Swapping residues in a nanobody against a DUF7674 protein

The target is a DUF7674 family protein from Chitinophaga.

Target sequence: MIPDERIPELIRQQLPAFTAACGHSVSKVIHAFMEYTSALVKKGQLQEAGRCFRVAGVLYRNGSGLLKNAIENVYIYGISPLVDTHKQSLQGLLPLPLQQVRIQYHQI

Starting nanobody, numbered sequentially along the chain: DVQLVESGGGLVQPGGSLRLSCAASESIAGIRFMAWYRQGPGEQRELVAVINSGGTTKYADSVKGRFTISRDNAKNMVYLLMSNLRPEDTAVYYCNRLVRGPWGQGTQVTVSS

Co-folded model of the target and the binder:
């Protein structure tokens, strides 16, 4: 299980340009990560956005309940409109557990 | 992991009312959707009602107009007010955060004359 205090470091290991101040809550760190991912999509950097999705998948699989909730309720909820807009490019890049969260949101 | 404890079920006659409660072990304020499901004998679990963090609700057609979902983020509670109950509403009712488990034990609602 990933310790919550290690989340910014783990993201930066895979995504060195990601910056979030130490000491922020899980929710704030994940919101910053969602915005970072969103910016990459808007710039057309879809290969890097795919790396973000894979990192989010690792956090989701291995995170605490608090981290899993943030991935569901902040990250996926926030990024889903962009994935919908760029469906052909992005939908296949989401790890299956995260795509299943999106599907649940669409069905309500 | 958040734990969810359902209560308020019981035996009621047709036309009666019950209010179900769902107590969460951790804050639900950061959870976009909370929902009630039900499972009748030999049936798959079905979605009954959903409420988002802003208070917007959606209901299964079979319960629309009879059931009301609400949430109290300050108390970490979700409620289902059921009125005009019918025998087909007999089921175990579960509260969940829509997208994943774990599930609580549920609360039994039995509607019979």
């Amino acid at each position: 299980m990933i310790p919550d205090e290690r989340i910014p470091e783990l993201i930066r290991q895979q995504l060195p340009a990601f910056t979030a101040a130490c000491g922020h809550s899980v929710s704030k760190v994940i919101h910053a990560f969602m915005e970072y991912t969103s910016a990459l999509v808007k710039k057309g950097q879809l290969q890097e956005a795919g790396r973000c999705f894979r990192v989010a998948g690792v956090l989701y699989r291995n995170g605490s309940g608090l981290l899993k909730n943030a991935i569901e309720n902040v990250y996926i909820y926030g990024i889903s409109p962009l994935v919908d807009t760029h469906k052909q490019s992005l939908q296949g890049l989401l790890p299956l557990p995260l795509q299943q969260v999106r599907i649940q949101y669409h069905q309500i | 992991d958040v734990q969810l404890v359902e209560s308020g079920g019981g035996l009621v006659q047709p036309g009666g009312s019950l209010r179900l409660s769902c107590a969460a072990s951790e804050s639900i304020a950061g959870i976009r959707f909370m929902a009630w499901y039900r499972q009748g004998p030999g049936e798959q679990r079905e979605l009954v009602a959903v409420i988002n963090s802003g208070g917007t609700t959606k209901y299964a057609d079979s319960v629309k107009g009879r059931f009301t979902i609400s949430r109290d983020n300050a108390k970490n509670m979700v409620y289902l007010l059921m009125s005009n109950l019918r025998p087909e509403d007999t089921a175990v009712y579960y509260c969940n955060r829509l997208v994943r488990g774990p599930w609580g034990q549920g609360t039994q609602v039995t509607v019979s004359s």

Every structure and binding outcome here comes from prediction, not measurement.

What happens when the nanobody's lysine 58, in CDR2, changes to asparagine?

Result: Predicted binding is sharply reduced, and the starting design stays. Lys58 rests against the target's Ile108 and hydrogen-bonds to its backbone. Asparagine may be too short to reach, but this candidate has no reliable placement on the target, so its new contacts are unknown.

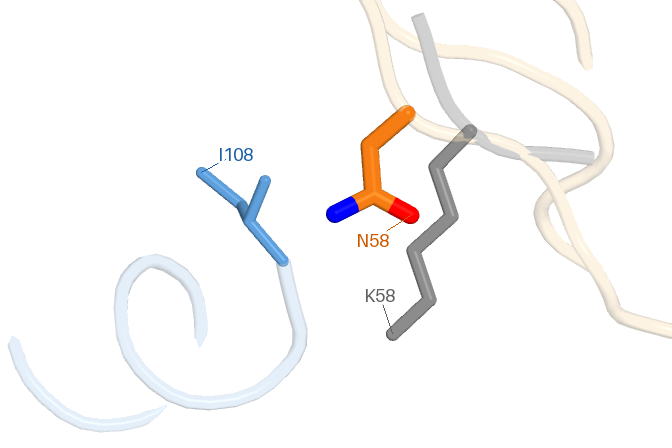
Lysine 58 to asparagine beside Ile108, with the old side chain gray, the new one orange and the target blue. Each close-up shows one of several predicted models, with close polar atoms joined by dashes; only those that persist from model to model count as bonds in the text.

What about arginine 32 to phenylalanine in CDR1, with valine 99 to serine in CDR3?

Result: This candidate ranks far lower and is dropped. Arg32 hydrogen-bonds with the target's Asn73 and lies against Tyr77, while Val99 meets Glu72, Gln104 and Tyr105. Phenylalanine's side chain cannot donate a hydrogen bond and serine offers little nonpolar surface, so either could be responsible.

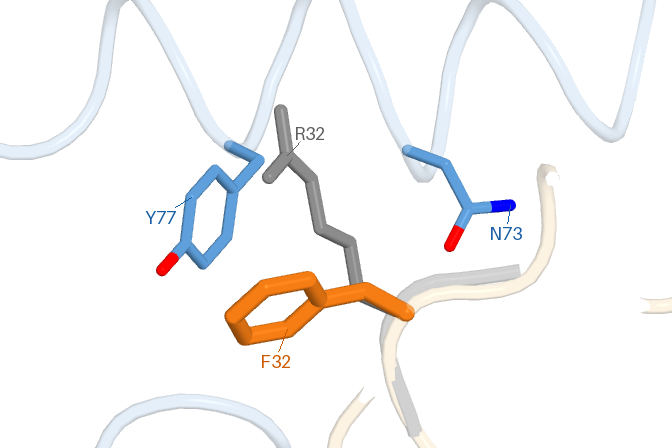
Arginine 32 to phenylalanine, overlaid on the earlier pose near target Asn73 and Tyr77.

How does phenylalanine 33 to tyrosine in CDR1 fare alongside arginine 97 to lysine in CDR3?

Result: Predicted binding is improved, making this the best design so far. Tyr33 keeps the ring's contacts with the target's Tyr77, Tyr105 and Ile108. Lys97 hydrogen-bonds to the target's Asn69, which arginine only grazes. That bond may contribute, though neither swap is tested alone.

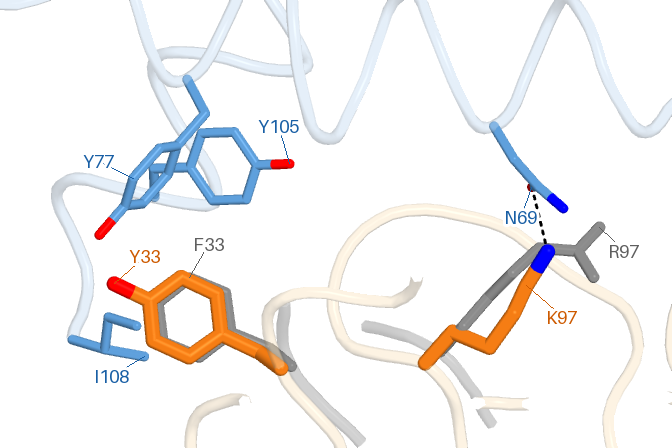
Phenylalanine 33 to tyrosine and arginine 97 to lysine, with target Asn69, Tyr77, Tyr105 and Ile108.

What does valine 99 to isoleucine do?

Result: The modelled interaction gets stronger, and the swap is kept. Both side chains touch the target's Glu72, Val101, Gln104 and Tyr105, but Ile99 adds a backbone hydrogen bond to Gln104. Its extra carbon probably fills the space between these helical residues better, although the nanobody's Arg100 loses its packing against Glu72.

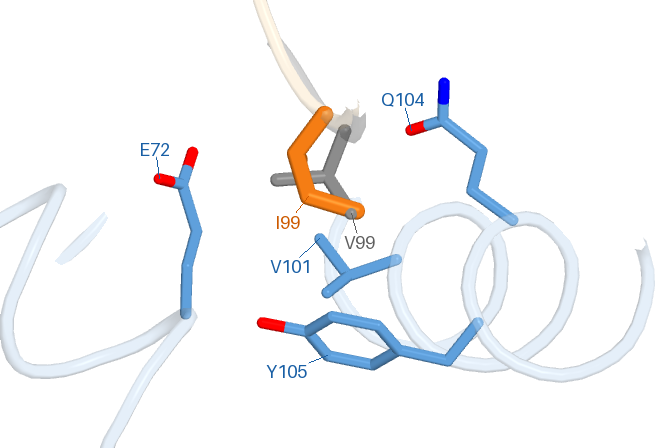
Valine 99 to isoleucine among target Glu72, Val101, Gln104 and Tyr105.

What if CDR3 takes isoleucine 99 to tyrosine and arginine 100 to aspartate?

Result: A large predicted loss follows, and neither is kept. Arg100 forms a salt bridge with the target's Glu72, hydrogen-bonds to Asn69 and leans on Lys68. Aspartate would put like charges together near Glu72, while tyrosine may overfill the space at 99.

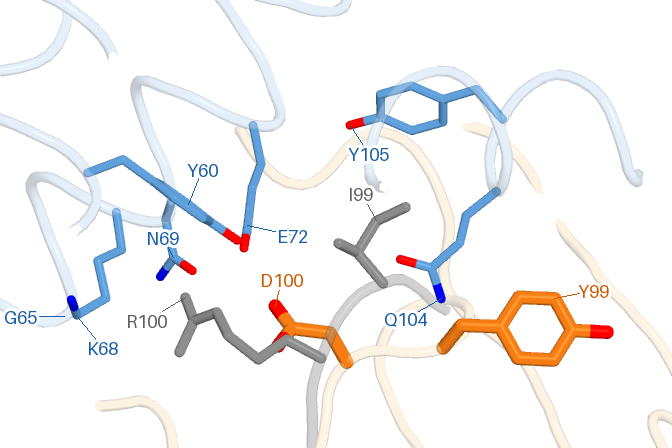
Isoleucine 99 to tyrosine and arginine 100 to aspartate, overlaid on the earlier pose near target Lys68, Asn69, Glu72 and Tyr105.

How about leucine 98 to serine, also in CDR3, with isoleucine 99 to arginine?

Result: The pair is expected to hurt badly and is set aside. Leu98 touches the target's Ile108, and Ile99 sits against Val101 and Tyr105. A small polar group and a long charged one plausibly suit this oily surface poorly.

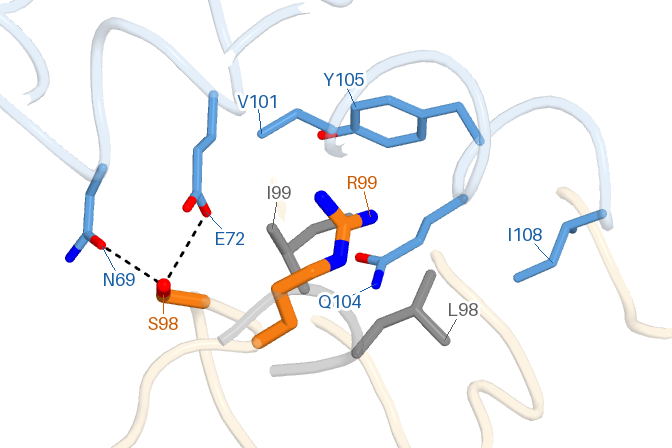
Leucine 98 to serine and isoleucine 99 to arginine, with target Glu72, Val101, Tyr105 and Ile108.

What comes of glycine 30 to threonine and tyrosine 33 to alanine, both in CDR1?

Result: The candidate ranks far below the best design so far. Gly30 only brushes the target's Asn73, whereas Tyr33 lies against Tyr77, Tyr105 and Ile108. Losing the ring is a likely cause, but threonine could also restrict the loop's shape.

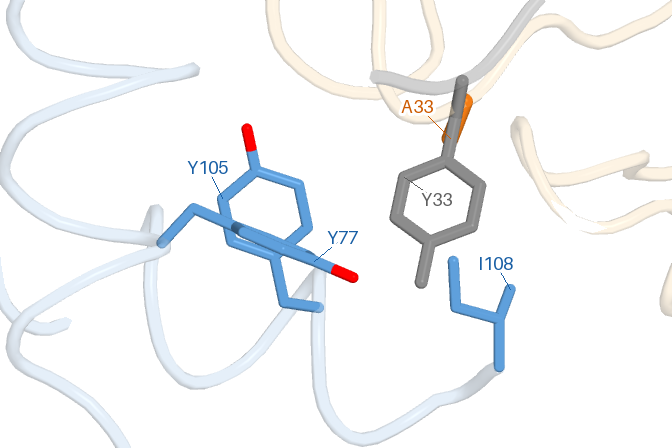
Tyrosine 33 to alanine beside target Tyr77, Tyr105 and Ile108.

What is the effect of isoleucine 99 to threonine?

Result: Predicted binding is greatly reduced, so isoleucine stays. Threonine branches similarly but is smaller and carries a hydroxyl. Its contacts cannot be assigned with confidence, but this lone swap suggests that the target's patch around Val101 and Tyr105 needs nonpolar bulk.

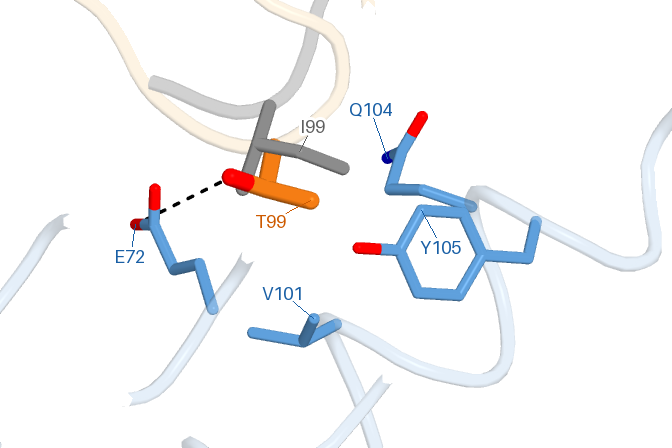
Isoleucine 99 to threonine among target Glu72, Val101, Gln104 and Tyr105.

Where do arginine 32 to glycine and arginine 100 to leucine lead?

Result: The modelled interaction gets much weaker, and both are discarded. Glycine removes the side chain lying against the target's Asn73 and Tyr77, and leucine cannot form a salt bridge with Glu72. Either loss could matter.

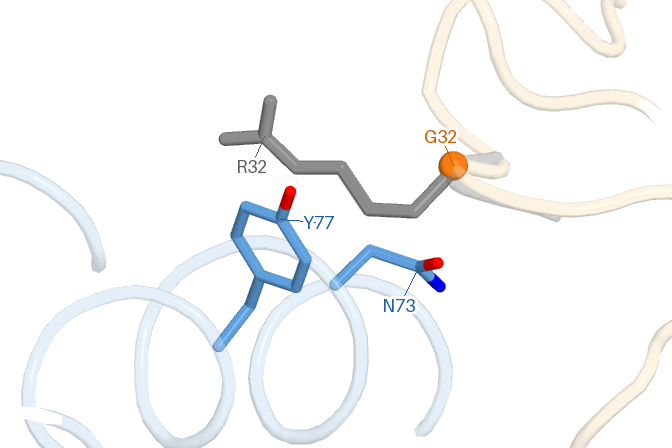
Arginine 32 to glycine, overlaid on the earlier pose near target Asn73 and Tyr77.

What about combining arginine 32 to serine, isoleucine 99 to alanine and arginine 100 to lysine?

Result: Together they rank far lower, and none carries forward. Serine and alanine would cover less of the target's Tyr77 and Tyr105, respectively. Lysine keeps its positive charge but may not bridge Asn69 and Glu72 as arginine's broad tip does.

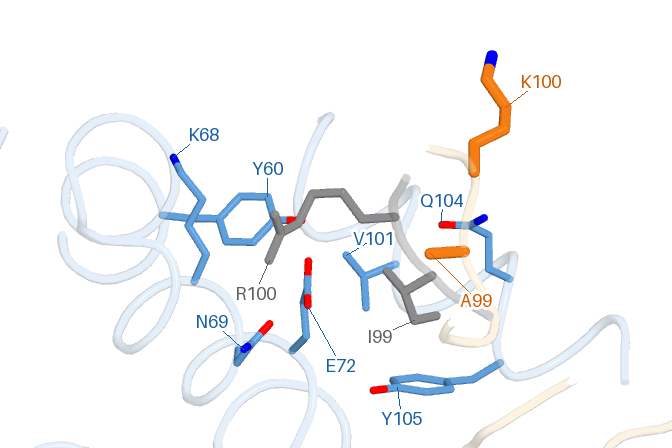
Isoleucine 99 to alanine and arginine 100 to lysine, overlaid on the earlier pose near target Asn69, Glu72, Val101 and Tyr105.

How does the design respond to glycine 30 to asparagine, tyrosine 33 to tryptophan and isoleucine 99 to glutamine?

Result: The predicted loss is large, and the candidate is dropped. Tryptophan may be too big for tyrosine's place against the target's Tyr77 and Ile108, and glutamine brings a polar amide toward Val101. Asn30's part is unclear.

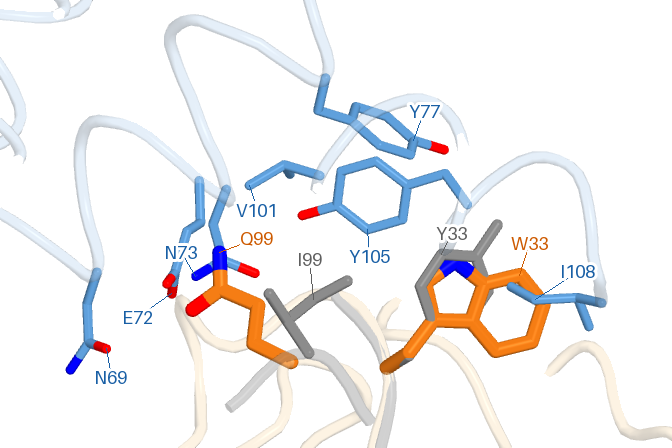
Tyrosine 33 to tryptophan and isoleucine 99 to glutamine, overlaid on the earlier pose near target Tyr77, Val101, Tyr105 and Ile108.

What if CDR1 takes isoleucine 31 to asparagine and tyrosine 33 to valine?

Result: These swaps are expected to hurt considerably, and neither stays. Ile31 rests on the target's Asn69, and asparagine would offer it less nonpolar surface. Valine is hydrophobic but probably cannot span Tyr77, Tyr105 and Ile108 as a ring does.

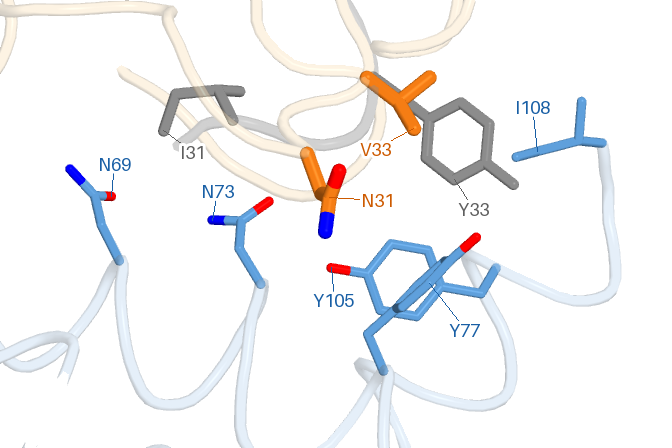
Isoleucine 31 to asparagine and tyrosine 33 to valine, overlaid on the earlier pose near target Asn69, Tyr77 and Tyr105.

What does arginine 32 to lysine do?

Result: Predicted binding falls steeply, so the swap is rejected. Positive charge alone is evidently not enough here. Lysine may fail to reproduce the way arginine's flat end group combines packing and hydrogen bonding at the target's Asn73 and Tyr77.

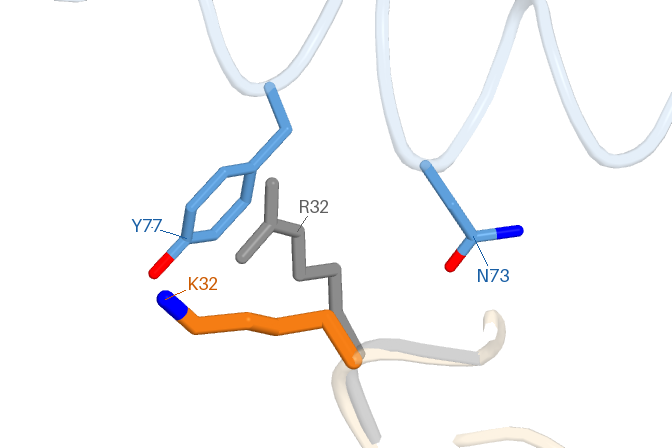
Arginine 32 to lysine, overlaid on the earlier pose near target Asn73 and Tyr77.

And arginine 32 to methionine with tyrosine 33 to arginine?

Result: This pair ranks far lower and is left behind. Methionine's side chain has no donor for the backbone of the target's Asn73, and Arg33 would put a charge where a ring meets Tyr105 and Ile108. Their effects cannot be separated.

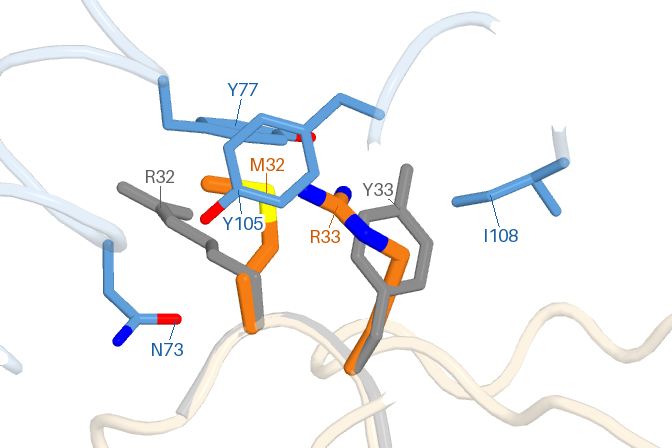
Arginine 32 to methionine and tyrosine 33 to arginine, overlaid on the earlier pose near target Asn73, Tyr77, Tyr105 and Ile108.

What follows from arginine 32 to phenylalanine, lysine 58 to methionine and lysine 97 to tyrosine?

Result: The modelled interaction is far weaker, and the best design so far stands. The original residues hydrogen-bond to the target's Asn73, Ile108 and Asn69, respectively. Phenylalanine and methionine lack side-chain donors, and tyrosine would probably hold its donor in a different place.

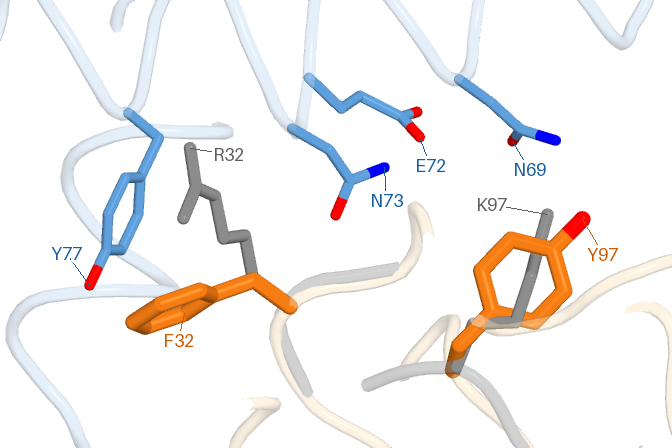
Arginine 32 to phenylalanine and lysine 97 to tyrosine, overlaid on the earlier pose near target Asn69, Glu72, Asn73 and Tyr77.

How do glycine 30 to glutamine and leucine 98 to valine fare?

Result: They bring a predicted gain, and both carry forward. Where glycine only skims the target's Asn73, Gln30 reaches out to hydrogen-bond with the target's Ser27. Val98 preserves the nonpolar contact with Ile108, and the nanobody's Arg100 settles against Glu72 again. Either swap could account for the gain.

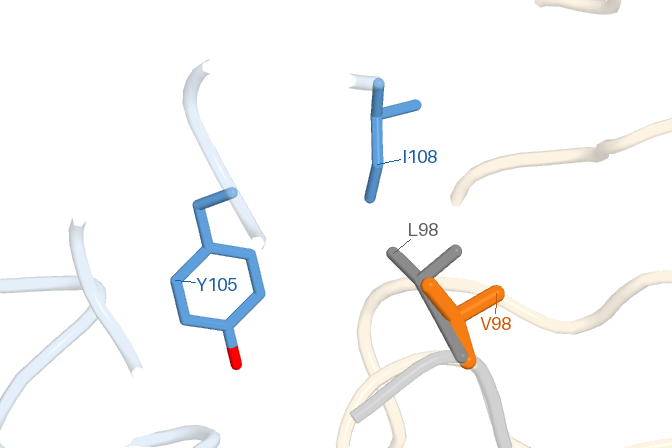
Leucine 98 to valine beside target Tyr105 and Ile108.

What happens with isoleucine 31 to tyrosine, arginine 32 to glutamine and lysine 58 to arginine?

Result: The candidate ranks higher and becomes the best design so far. Tyr31 stays against the target's Asn69. Gln32 retains arginine's hydrogen bonds with Asn73 and its contact with Tyr77, suggesting that a flat polar group matters more than charge. Arg58 loses the hydrogen bond to Ile108 and hardly reaches it, so that bond may not explain the earlier loss with asparagine.

Elsewhere in the nanobody, Gln30 shifts its hydrogen bond from the target's Ser27 to Asn69, framework Leu47 replaces Val50 against Ile108, and Ile99 loses its backbone bond to Gln104. These mixed changes do not single out a cause.

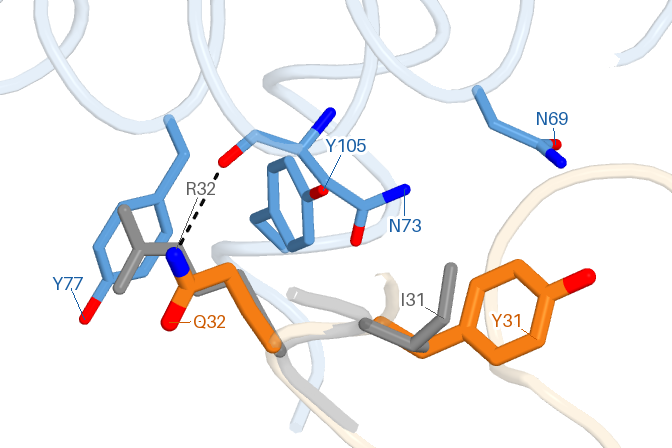
Isoleucine 31 to tyrosine and arginine 32 to glutamine, with target Asn69, Asn73, Tyr77 and Tyr105.

What about glutamate 26 to asparagine in CDR1, with isoleucine 99 to histidine?

Result: Predicted binding is much reduced, and neither is adopted. Glu26 has only a glancing contact with the target's Asn69, while Ile99 nestles among Glu72, Val101, Gln104 and Tyr105. Histidine's polar ring may fit poorly there, though an effect from Asn26 cannot be excluded.

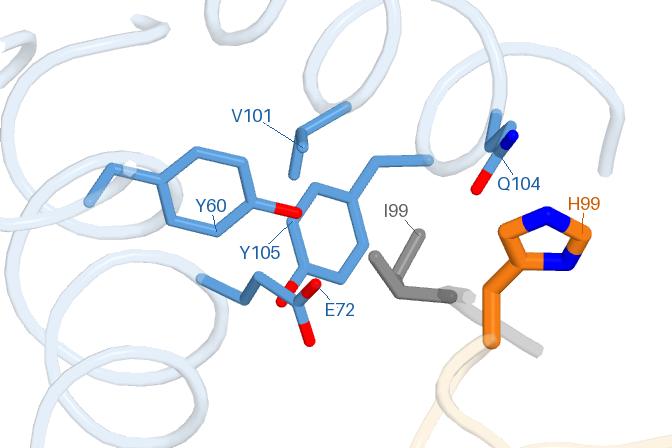
Isoleucine 99 to histidine among target Tyr60, Glu72, Val101, Gln104 and Tyr105.

The best design overall carries Gln30, Tyr31, Gln32, Tyr33, Arg58, Lys97, Val98 and Ile99. It ranks far higher than the start, and its interface is predicted with confidence.

Final sequence: DVQLVESGGGLVQPGGSLRLSCAASESIAQYQYMAWYRQGPGEQRELVAVINSGGTTRYADSVKGRFTISRDNAKNMVYLLMSNLRPEDTAVYYCNKVIRGPWGQGTQVTVSS

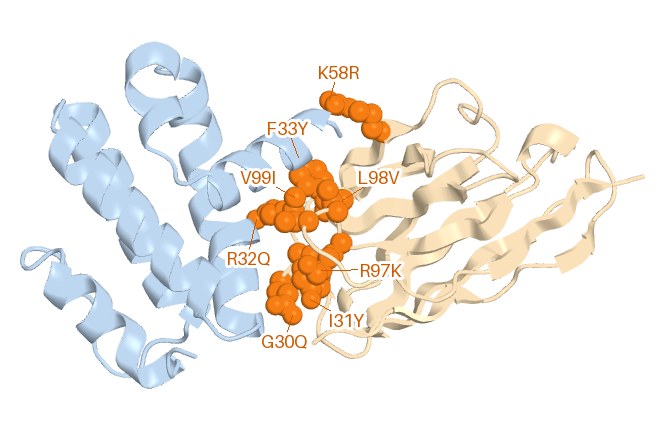
The final complex, with the target pale blue, the nanobody pale orange and side chains that differ from the start as orange spheres.

Against this target, the predictions favor a closely fitted hydrophobic patch. On the binder, that means tyrosine or phenylalanine at 33 for the target's Tyr77, Tyr105 and Ile108, valine or leucine at 98 for Ile108, and isoleucine in preference to valine at 99 for Val101 and Tyr105.

Beside that patch, they favor polar partners. Glutamine or arginine at binder position 32 hydrogen-bonds with the target's Asn73. In the final model, the binder's Lys97 and Arg100 both form salt bridges with Glu72, while Gln30, Tyr31 and Arg100 gather around the target's Asn69.

The clearest swaps to avoid, each a large predicted loss on its own, are lysine at 32, asparagine at 58 and threonine at 99. With less certainty, because they appear only in combinations, the predictions also disfavor tiny or nonpolar residues at 32, removing or enlarging the ring at 33, small, polar or bulky residues at 99, and replacing Arg100.